# Shaping a nanobody against a Demequina cysteine-rich secretory protein

The target is a cysteine-rich secretory protein family member from Demequina, possibly a single domain of it. The binding site covers an acidic helix with exposed nonpolar side chains, the loop that follows, and the edge of another helix.

Target sequence: MLRRLAGLVATAALLAGCSSTPPPPDELAQEMFDLANEERVAQGVEPVEWSDCLEEKAADRAEPFIDDPDLEHETLMSSCHEGAKAGENLARSNLSAAEVVEAWMNSAGHRANLLDADFTIGAVTCVLADPGPEGEDSGMRACSFLYEGESPE

Starting nanobody sequence: EVQLVESGGGLVQPGGSLRLSCAASGVTSNPIALGWFRQAPGKGREFVATHFVRGDIVRTNYADSVKGRFTISRDNAGNSVYLQMNSLRAEDTAVYYCLFLVRDELGRPKYNAYWGQGTQVTVSS

Here is the predicted structure of the unmutated complex.
């Protein structure tokens, strides 16, 4: 006794996977700064203060990173605290601020900068990277987090 | 303008207790973190305790030297942070500073870490 059942048509709901674009560059930079300071304080290190001077320098670092994902660190042309210790964490990704800070914490060199107790000021600048053909926001960000300590006395 | 005022310091015998308070005014956003640091004469400022609140996530951390003796807490309004210090020792002698880590909501914040002026704790016979 052969029963042929009509094939069950399963309609799979397609989940739109394009709703997780990172925030605008300025909001992303602020979130990275806040999360880095949260991590510093959690690890027993004083938070760094935001520096408008370092923000300008971080912008100068982030701009070349737009076109060169392998951009290596270079000596800064000037510092905000003359003669101070300096550090830089770069990121080029479509990740959230939390994901970038976590990645920095899992990288020995980036972690060393983020948690360095000698740094007293910092700033983050993020810029749009890899725009689409009509200048669309692709979700890619290039960010520089700069740190400086105090000038030696 | 944000202002933080510590109070509750003083002179206490070893084994005694103190409760430090830090009252904030001018804070318009919920703090991301609340904390206590201390500085003994001739030393750098060192971590004591932090309390983090980010959405529903709450974390509390202590320096190893104070675990089990000190407790950080806050009021529900978030404008005050406290440090209950029990079983005090001579090495706890320091100026204690409170810290508020605050995100300003009106644009890019320039200074989102605020420090009090400090309160002296002296543990001596």
């Amino acid at each position: 006794m052969l029963r042929r059942l009509a094939g069950l048509v399963a309609t799979a709901a397609l989940l739109a996977g394009c709703s997780s674009t990172p925030p605008p560059p300025d909001e992303l930079a602020q979130e990275m700064f806040d999360l880095a300071n949260e991590e510093r304080v959690a690890q027993g290190v004083e938070p760094v203060e935001w520096s408008d001077c370092l923000e300008e320098k971080a912008a100068d670092r982030a701009e070349p990173f737009i076109d060169d994902p392998d951009l290596e660190h270079e000596t800064l042309m000037s510092s905000c605290h003359e003669g101070a210790k300096a550090g830089e964490n770069l990121a080029r990704s479509n990740l959230s601020a939390a994901e970038v800070v976590e990645a920095w914490m899992n990288s020995a060199g980036h972690r060393a900068n983020l948690l360095d107790a000698d740094f007293t000021i910092g700033a983050v600048t993020c810029v749009l990277a890899d725009p689409g053909p009509e200048g669309e926001d692709s979700g890619m960000r290039a960010c520089s987090f700069l740190y400086e300590g105090e000038s030696p006395e | 303008e944000v202002q933080l005022v510590e109070s509750g310091g003083g002179l206490v015998q070893p084994g005694g207790s103190l409760r430090l308070s830090c009252a904030a005014s001018g804070v318009t956003s919920n703090p991301i973190a609340l904390g206590w640091f201390r500085q003994a004469p001739g030393k750098g400022r060192e971590f004591v305790a932090t309390h983090f609140v980010r959405g529903d996530i709450v974390r509390t951390n202590y320096a190893d030297s104070v675990k089990g003796r000190f407790t950080i807490s806050r009021d529900n309004a978030g404008n005050s942070v406290y440090l209950q210090m029990n079983s005090l020792r001579a090495e706890d002698t320091a100026v204690y500073y409170c810290l508020f880590l605050v995100r300003d909501e009106l644009g890019r914040p320039k200074y989102n870490a605020y420090w009090g002026q400090g309160t002296q704790v002296t543990v001596s016979s």

Numbering runs sequentially along each chain, not by an antibody scheme. Nothing here has been assayed: every structure and every effect on binding is a model's prediction. Each trial makes replacements in the parent sequence, meaning the best design so far, and is compared with it.

## CDR2 and the target helix

Q: In trial 1, is the R54->L variant predicted to bind less or more avidly than the parent sequence?

A: Less avidly. The binder's R54, in CDR2, rests against target L35. Leucine might seem a natural partner, yet the variant cannot be placed reliably on the target. Losing a positive charge beside an acidic helix may be the cost.

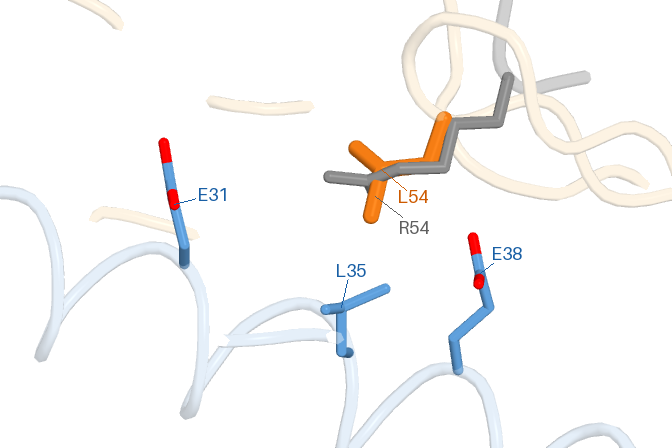
R54->L near target E31, L35 and E38, with the old side chain gray, the new one orange and target residues blue. The close-ups each come from a single predicted structure, whose polar contacts are dashed; the text follows the consensus of the predictions, so the two can differ.

Q: If trial 2's R54->F/L101->V variant were built, would it beat the parent sequence?

A: Probably not; it is predicted to fall short. Besides losing the arginine, it shortens the binder's L101, a CDR3 residue lying against target N37 and P47. No dependable binding arrangement emerges, and neither replacement can be blamed alone.

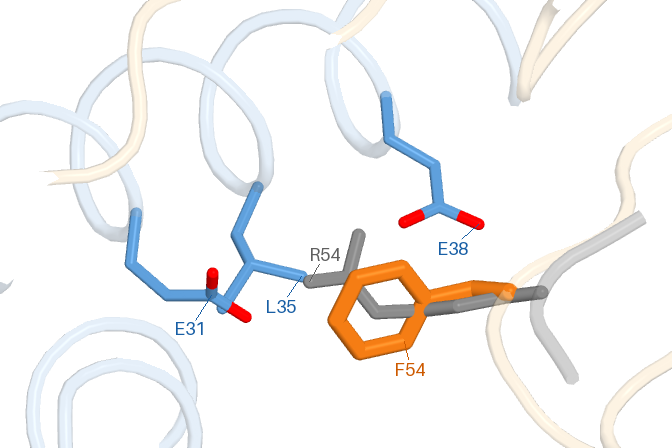
R54->F, overlaid on the parent's pose, near target E31, L35 and E38.

Q: What affinity change is expected for T50->L in trial 3?

A: A decrease. The binder's small T50, in CDR2, sits against target V41. Leucine may be too bulky for that space, though the variant's placement is too uncertain to show a clash.

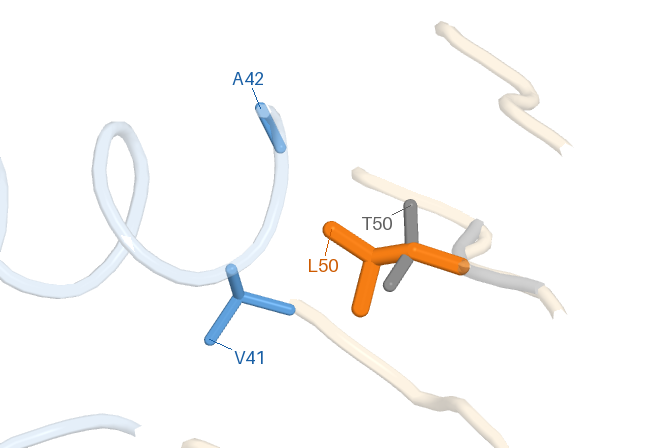
T50->L, overlaid on the parent's pose, beside target V41 and A42.

## CDR3 and CDR2 along the helix

Q: Does P109->V, in trial 4, improve predicted binding?

A: No, it weakens it. The binder's P109, in CDR3, touches target Q30, whereas the valine variant finds no convincing fit. Proline restricts the backbone and may help shape the loop in this parent.

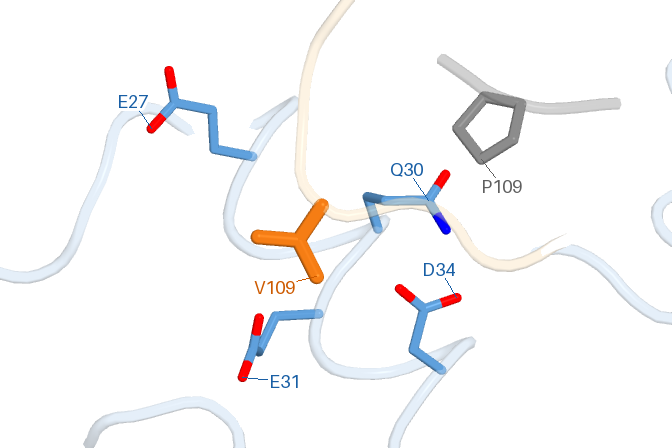
P109->V, overlaid on the parent's pose, near target E27, Q30, E31 and D34.

Q: Should R54->N, in trial 5, bind less or more avidly than the parent sequence?

A: Less avidly, by prediction. Asparagine replaces the arginine next to target L35, and the complex becomes uncertain. Polar and nonpolar neutral residues both fall short here, suggesting that charge or reach matters.

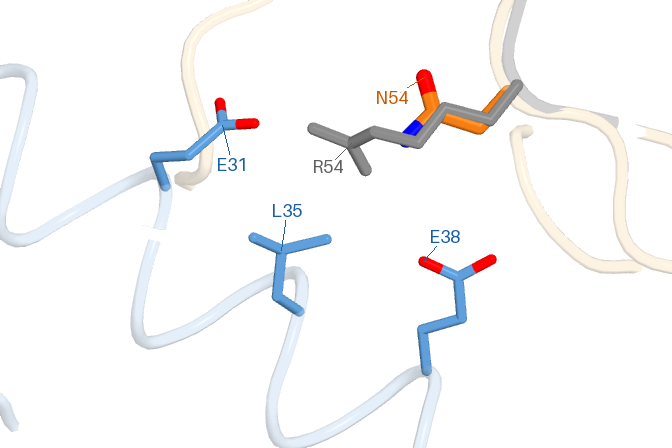
R54->N, overlaid on the parent's pose, near target E31, L35 and E38.

Q: Would trial 6's N112->L variant, once built, outdo the parent sequence?

A: Probably not; its computed binding is weaker. The binder's N112, in CDR3, has no persistent target partner, and the leucine variant has no trustworthy placement. The contacts do not explain this loss.

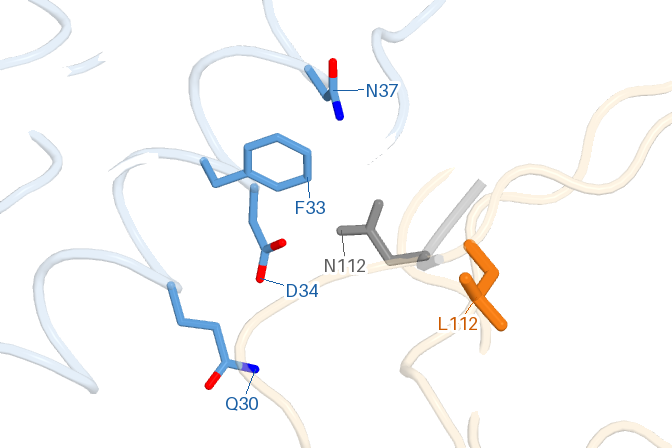
N112->L near target Q30, F33, D34 and N37.

Q: What is the expected affinity change for P109->Q/N112->F in trial 7?

A: A decrease. The binder gives up the proline touching target Q30 and adds an aromatic ring nearby in CDR3. The model settles on no clear complex, and the replacements' effects cannot be separated. The starting design remains the parent sequence.

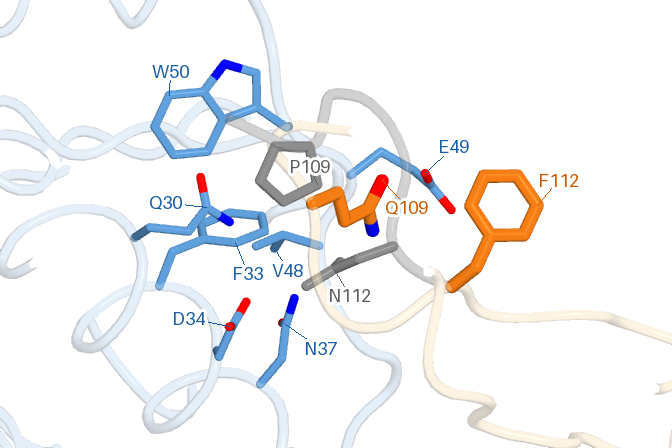
P109->Q/N112->F near target Q30, F33, D34, N37 and V48 through W50.

Q: Does F52->V/R108->K, in trial 8, make the nanobody bind better?

A: Yes, predicted binding rises greatly, and this variant becomes the parent sequence. In CDR2, valine meets target E38, V41 and A42 just as phenylalanine does, with less bulk. In CDR3, arginine's salt bridge to target E55 gives way to a lysine that only grazes target Q30.

Elsewhere, binder A33 now meets target V41, and binder T50 hydrogen-bonds to that valine's backbone. Binder F37 shifts from target V41 to G44, while binder K110 loses its salt bridge to target D52. The smaller residue at binder position 52 may let the helix seat more snugly, but neither replacement is tested alone.

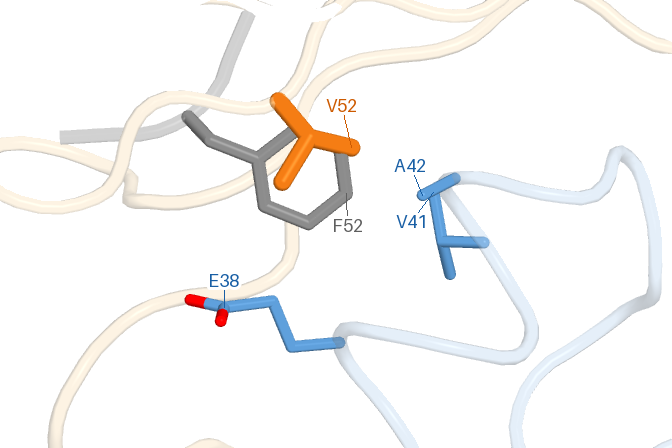
F52->V beside target E38, V41 and A42.

Q: In trial 9, is P109->N modelled to bind less or more avidly than the parent sequence?

A: About equally avidly, so proline stays. In this parent, binder P109 lies against target Q30, F33 and W50. Asparagine keeps only the tryptophan contact, suggesting that the others contribute little from this position.

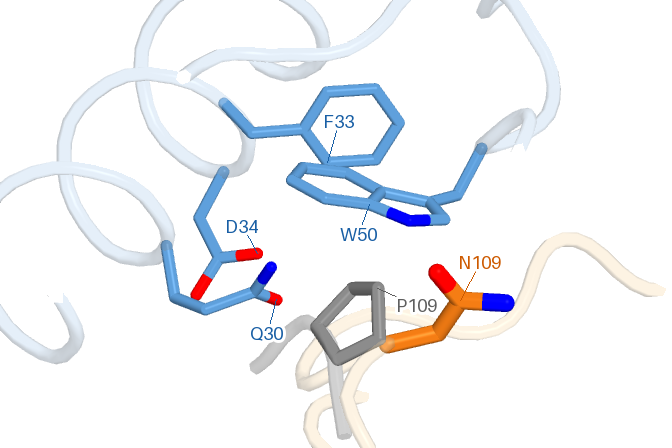
P109->N near target Q30, F33, D34 and W50.

## Around target V41

Q: If trial 10's T50->W variant were made, would it surpass the parent sequence?

A: Probably not; it is predicted to fall far short. Binder T50 both touches target V41 and hydrogen-bonds to its backbone. Tryptophan removes the hydroxyl, adds a large ring and leaves no reliable fit. Together with the leucine result, this suggests a tight space suited to a small polar residue.

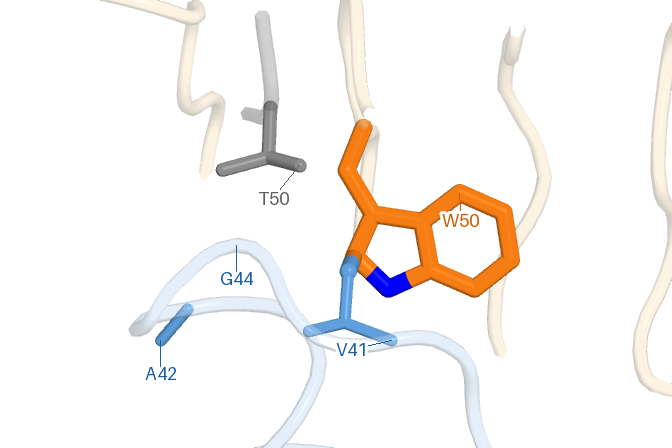
T50->W beside target V41, A42 and G44.

Q: How is affinity expected to change with L101->Q in trial 11?

A: It decreases sharply. Binder L101 leans on target N37 and E38. Glutamine keeps those contacts and adds a hydrogen bond to the backbone of target D34, so the contacts alone do not explain the drop. Partly burying a polar amide may cost more than the bond repays.

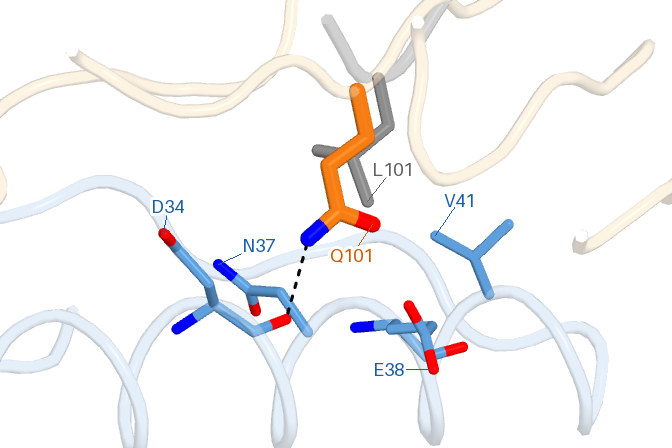
L101->Q near target D34, N37, E38 and V41.

Q: Does L99->D, in trial 12, help the nanobody bind?

A: No, predicted binding is far worse. The binder's L99, in CDR3, nestles against nonpolar target V41 and P47, while the aspartate variant has no credible placement. A negative charge probably suits neither this hydrophobic patch nor its acidic surroundings.

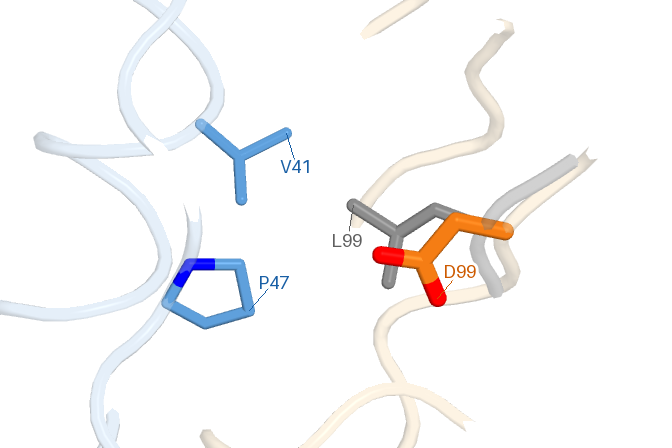
L99->D, overlaid on the parent's pose, beside target V41 and P47.

## Polar side chains of the target helix

Q: Is trial 13's R59->D variant predicted to bind less or more avidly than the parent sequence?

A: Less avidly. Binder R59, in CDR2, forms a salt bridge with target E39. Aspartate finds no lasting partner and is plausibly repelled. Binder L101 gains contact with target V41, but binder V52 loses it, and binder T50 loses its hydrogen bond there.

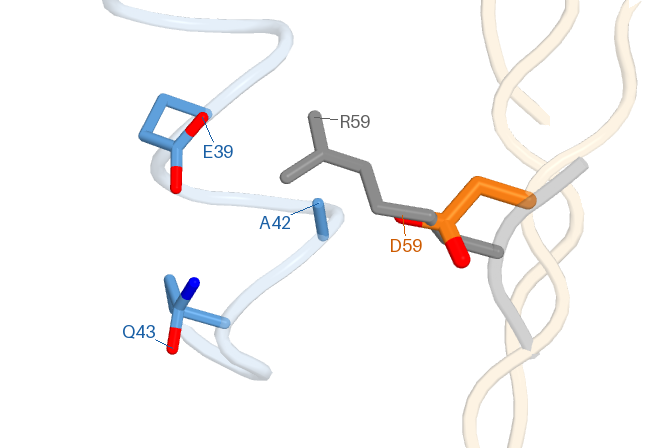
R59->D near target E39, A42 and Q43.

Q: Would P109->L, in trial 14, beat the parent sequence if built?

A: Probably not; they are predicted to be about even. Leucine only brushes target Q30 and D34, giving up proline's fit against target Q30, F33 and W50. As with asparagine, this parent tolerates the change, although valine here sets back the starting design.

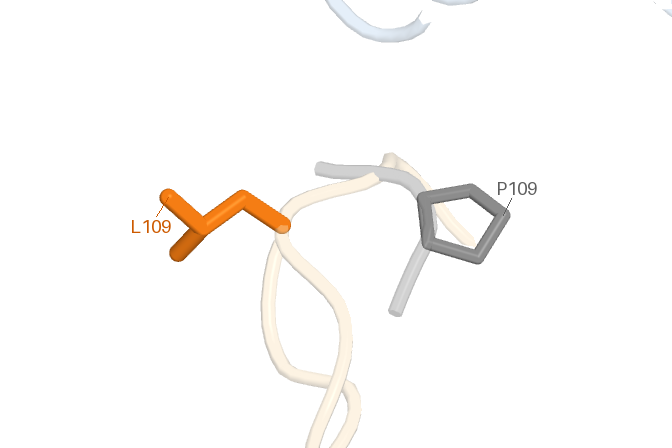
P109->L, with the old binder overlaid on the new pose and no target residue close enough to draw.

Q: What affinity change is expected for R54->K in trial 15?

A: None to speak of, so the trial 8 design remains the parent sequence. Binder R54 now forms a salt bridge with target E38, and lysine preserves it. Given the losses with neutral residues in the starting design, a long, positive side chain seems to be what counts.

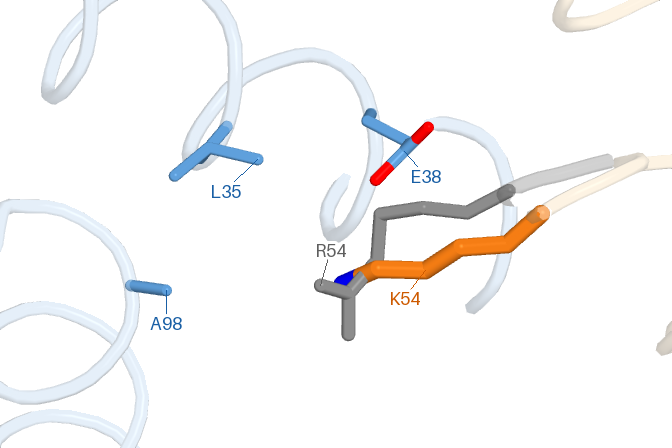
R54->K near target L35, E38 and A98.

## CDR3 and the target loop

Q: Does A113->P, in trial 16, strengthen binding?

A: Yes, predicted binding goes up, and the replacement joins the parent sequence. Like alanine, this CDR3 proline meets target P47, while binder L101 gains contacts with target V41 and P47. Proline may stiffen the loop in a shape that presents that leucine well.

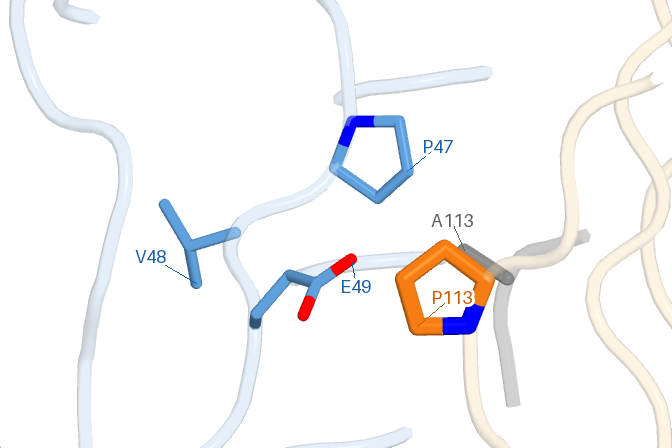
A113->P beside target P47, V48 and E49.

Q: In trial 17, should P113->M bind less or more avidly than the parent sequence?

A: Less avidly, the model predicts, so proline stays. Methionine keeps the contact with target P47 and extends to target V48 and E49. Its wider reach does not pay, which fits the idea that backbone restraint matters more here.

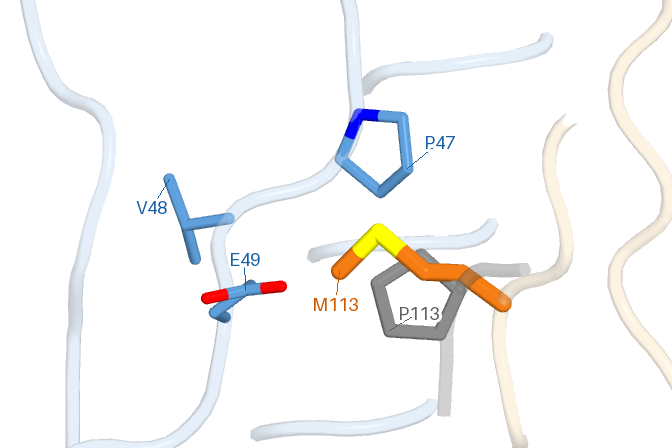
P113->M beside target P47, V48 and E49.

Q: If trial 18's K110->V variant were built, would it beat the parent sequence?

A: Most likely, yes; predicted binding improves, and the replacement is kept. Binder K110, in CDR3, only skims target Q30 and D34, whereas valine settles against target Q30, F33 and W50. A compact nonpolar side chain probably suits this aromatic patch.

Binder P109 yields target F33 and W50 and meets target Q30 instead. Binder N112 gains a hydrogen bond to the backbone of target W50, and binder P113 reaches target V48.

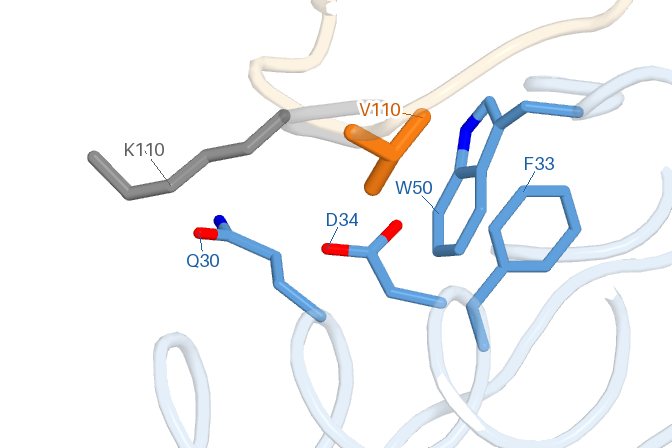
K110->V near target Q30, F33, D34 and W50.

## The whole interface

The best design carries F52->V/R108->K/K110->V/A113->P. It is predicted to bind far better than the starting nanobody, with a confidently modelled interface.

Final sequence: EVQLVESGGGLVQPGGSLRLSCAASGVTSNPIALGWFRQAPGKGREFVATHVVRGDIVRTNYADSVKGRFTISRDNAGNSVYLQMNSLRAEDTAVYYCLFLVRDELGKPVYNPYWGQGTQVTVSS

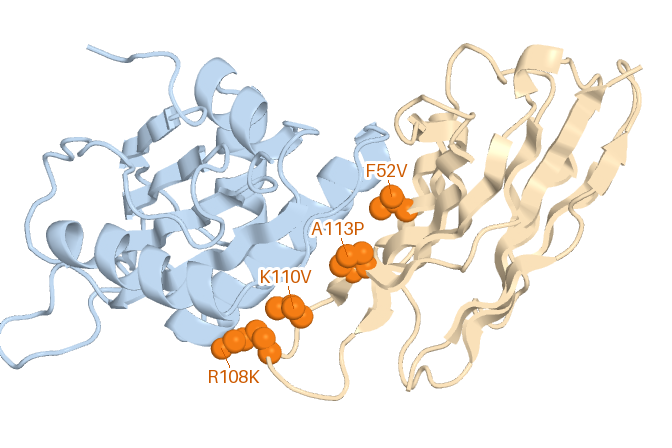
The final complex, with the target pale blue, the binder pale orange and side chains that differ from the start as orange spheres.

The predictions favor a close, mostly nonpolar fit around target V41 and P47, supplied by binder A33, V52, L99 and L101, with the small T50 hydrogen-bonding to the target backbone. V52 shares its credit with K108, which in the final model meets target Q30 and W50 and pairs with target E55.

They also favor long, positive side chains at binder positions 54 and 59, facing target E38 and E39. In CDR3, they prefer a compact hydrophobic residue at 110, against target F33 and W50, and proline at 113, along the target loop. Binder framework residues F37, R45, F47 and W115 cover target G44 through E46, though no trial tests them.

The predictions argue against bulk at binder position 50, aspartate at 59 or 99, glutamine at 101, neutral residues at 54 and leucine at 112. Extra contacts alone are a poor guide: the favored side chains match their surroundings in size, charge and polarity.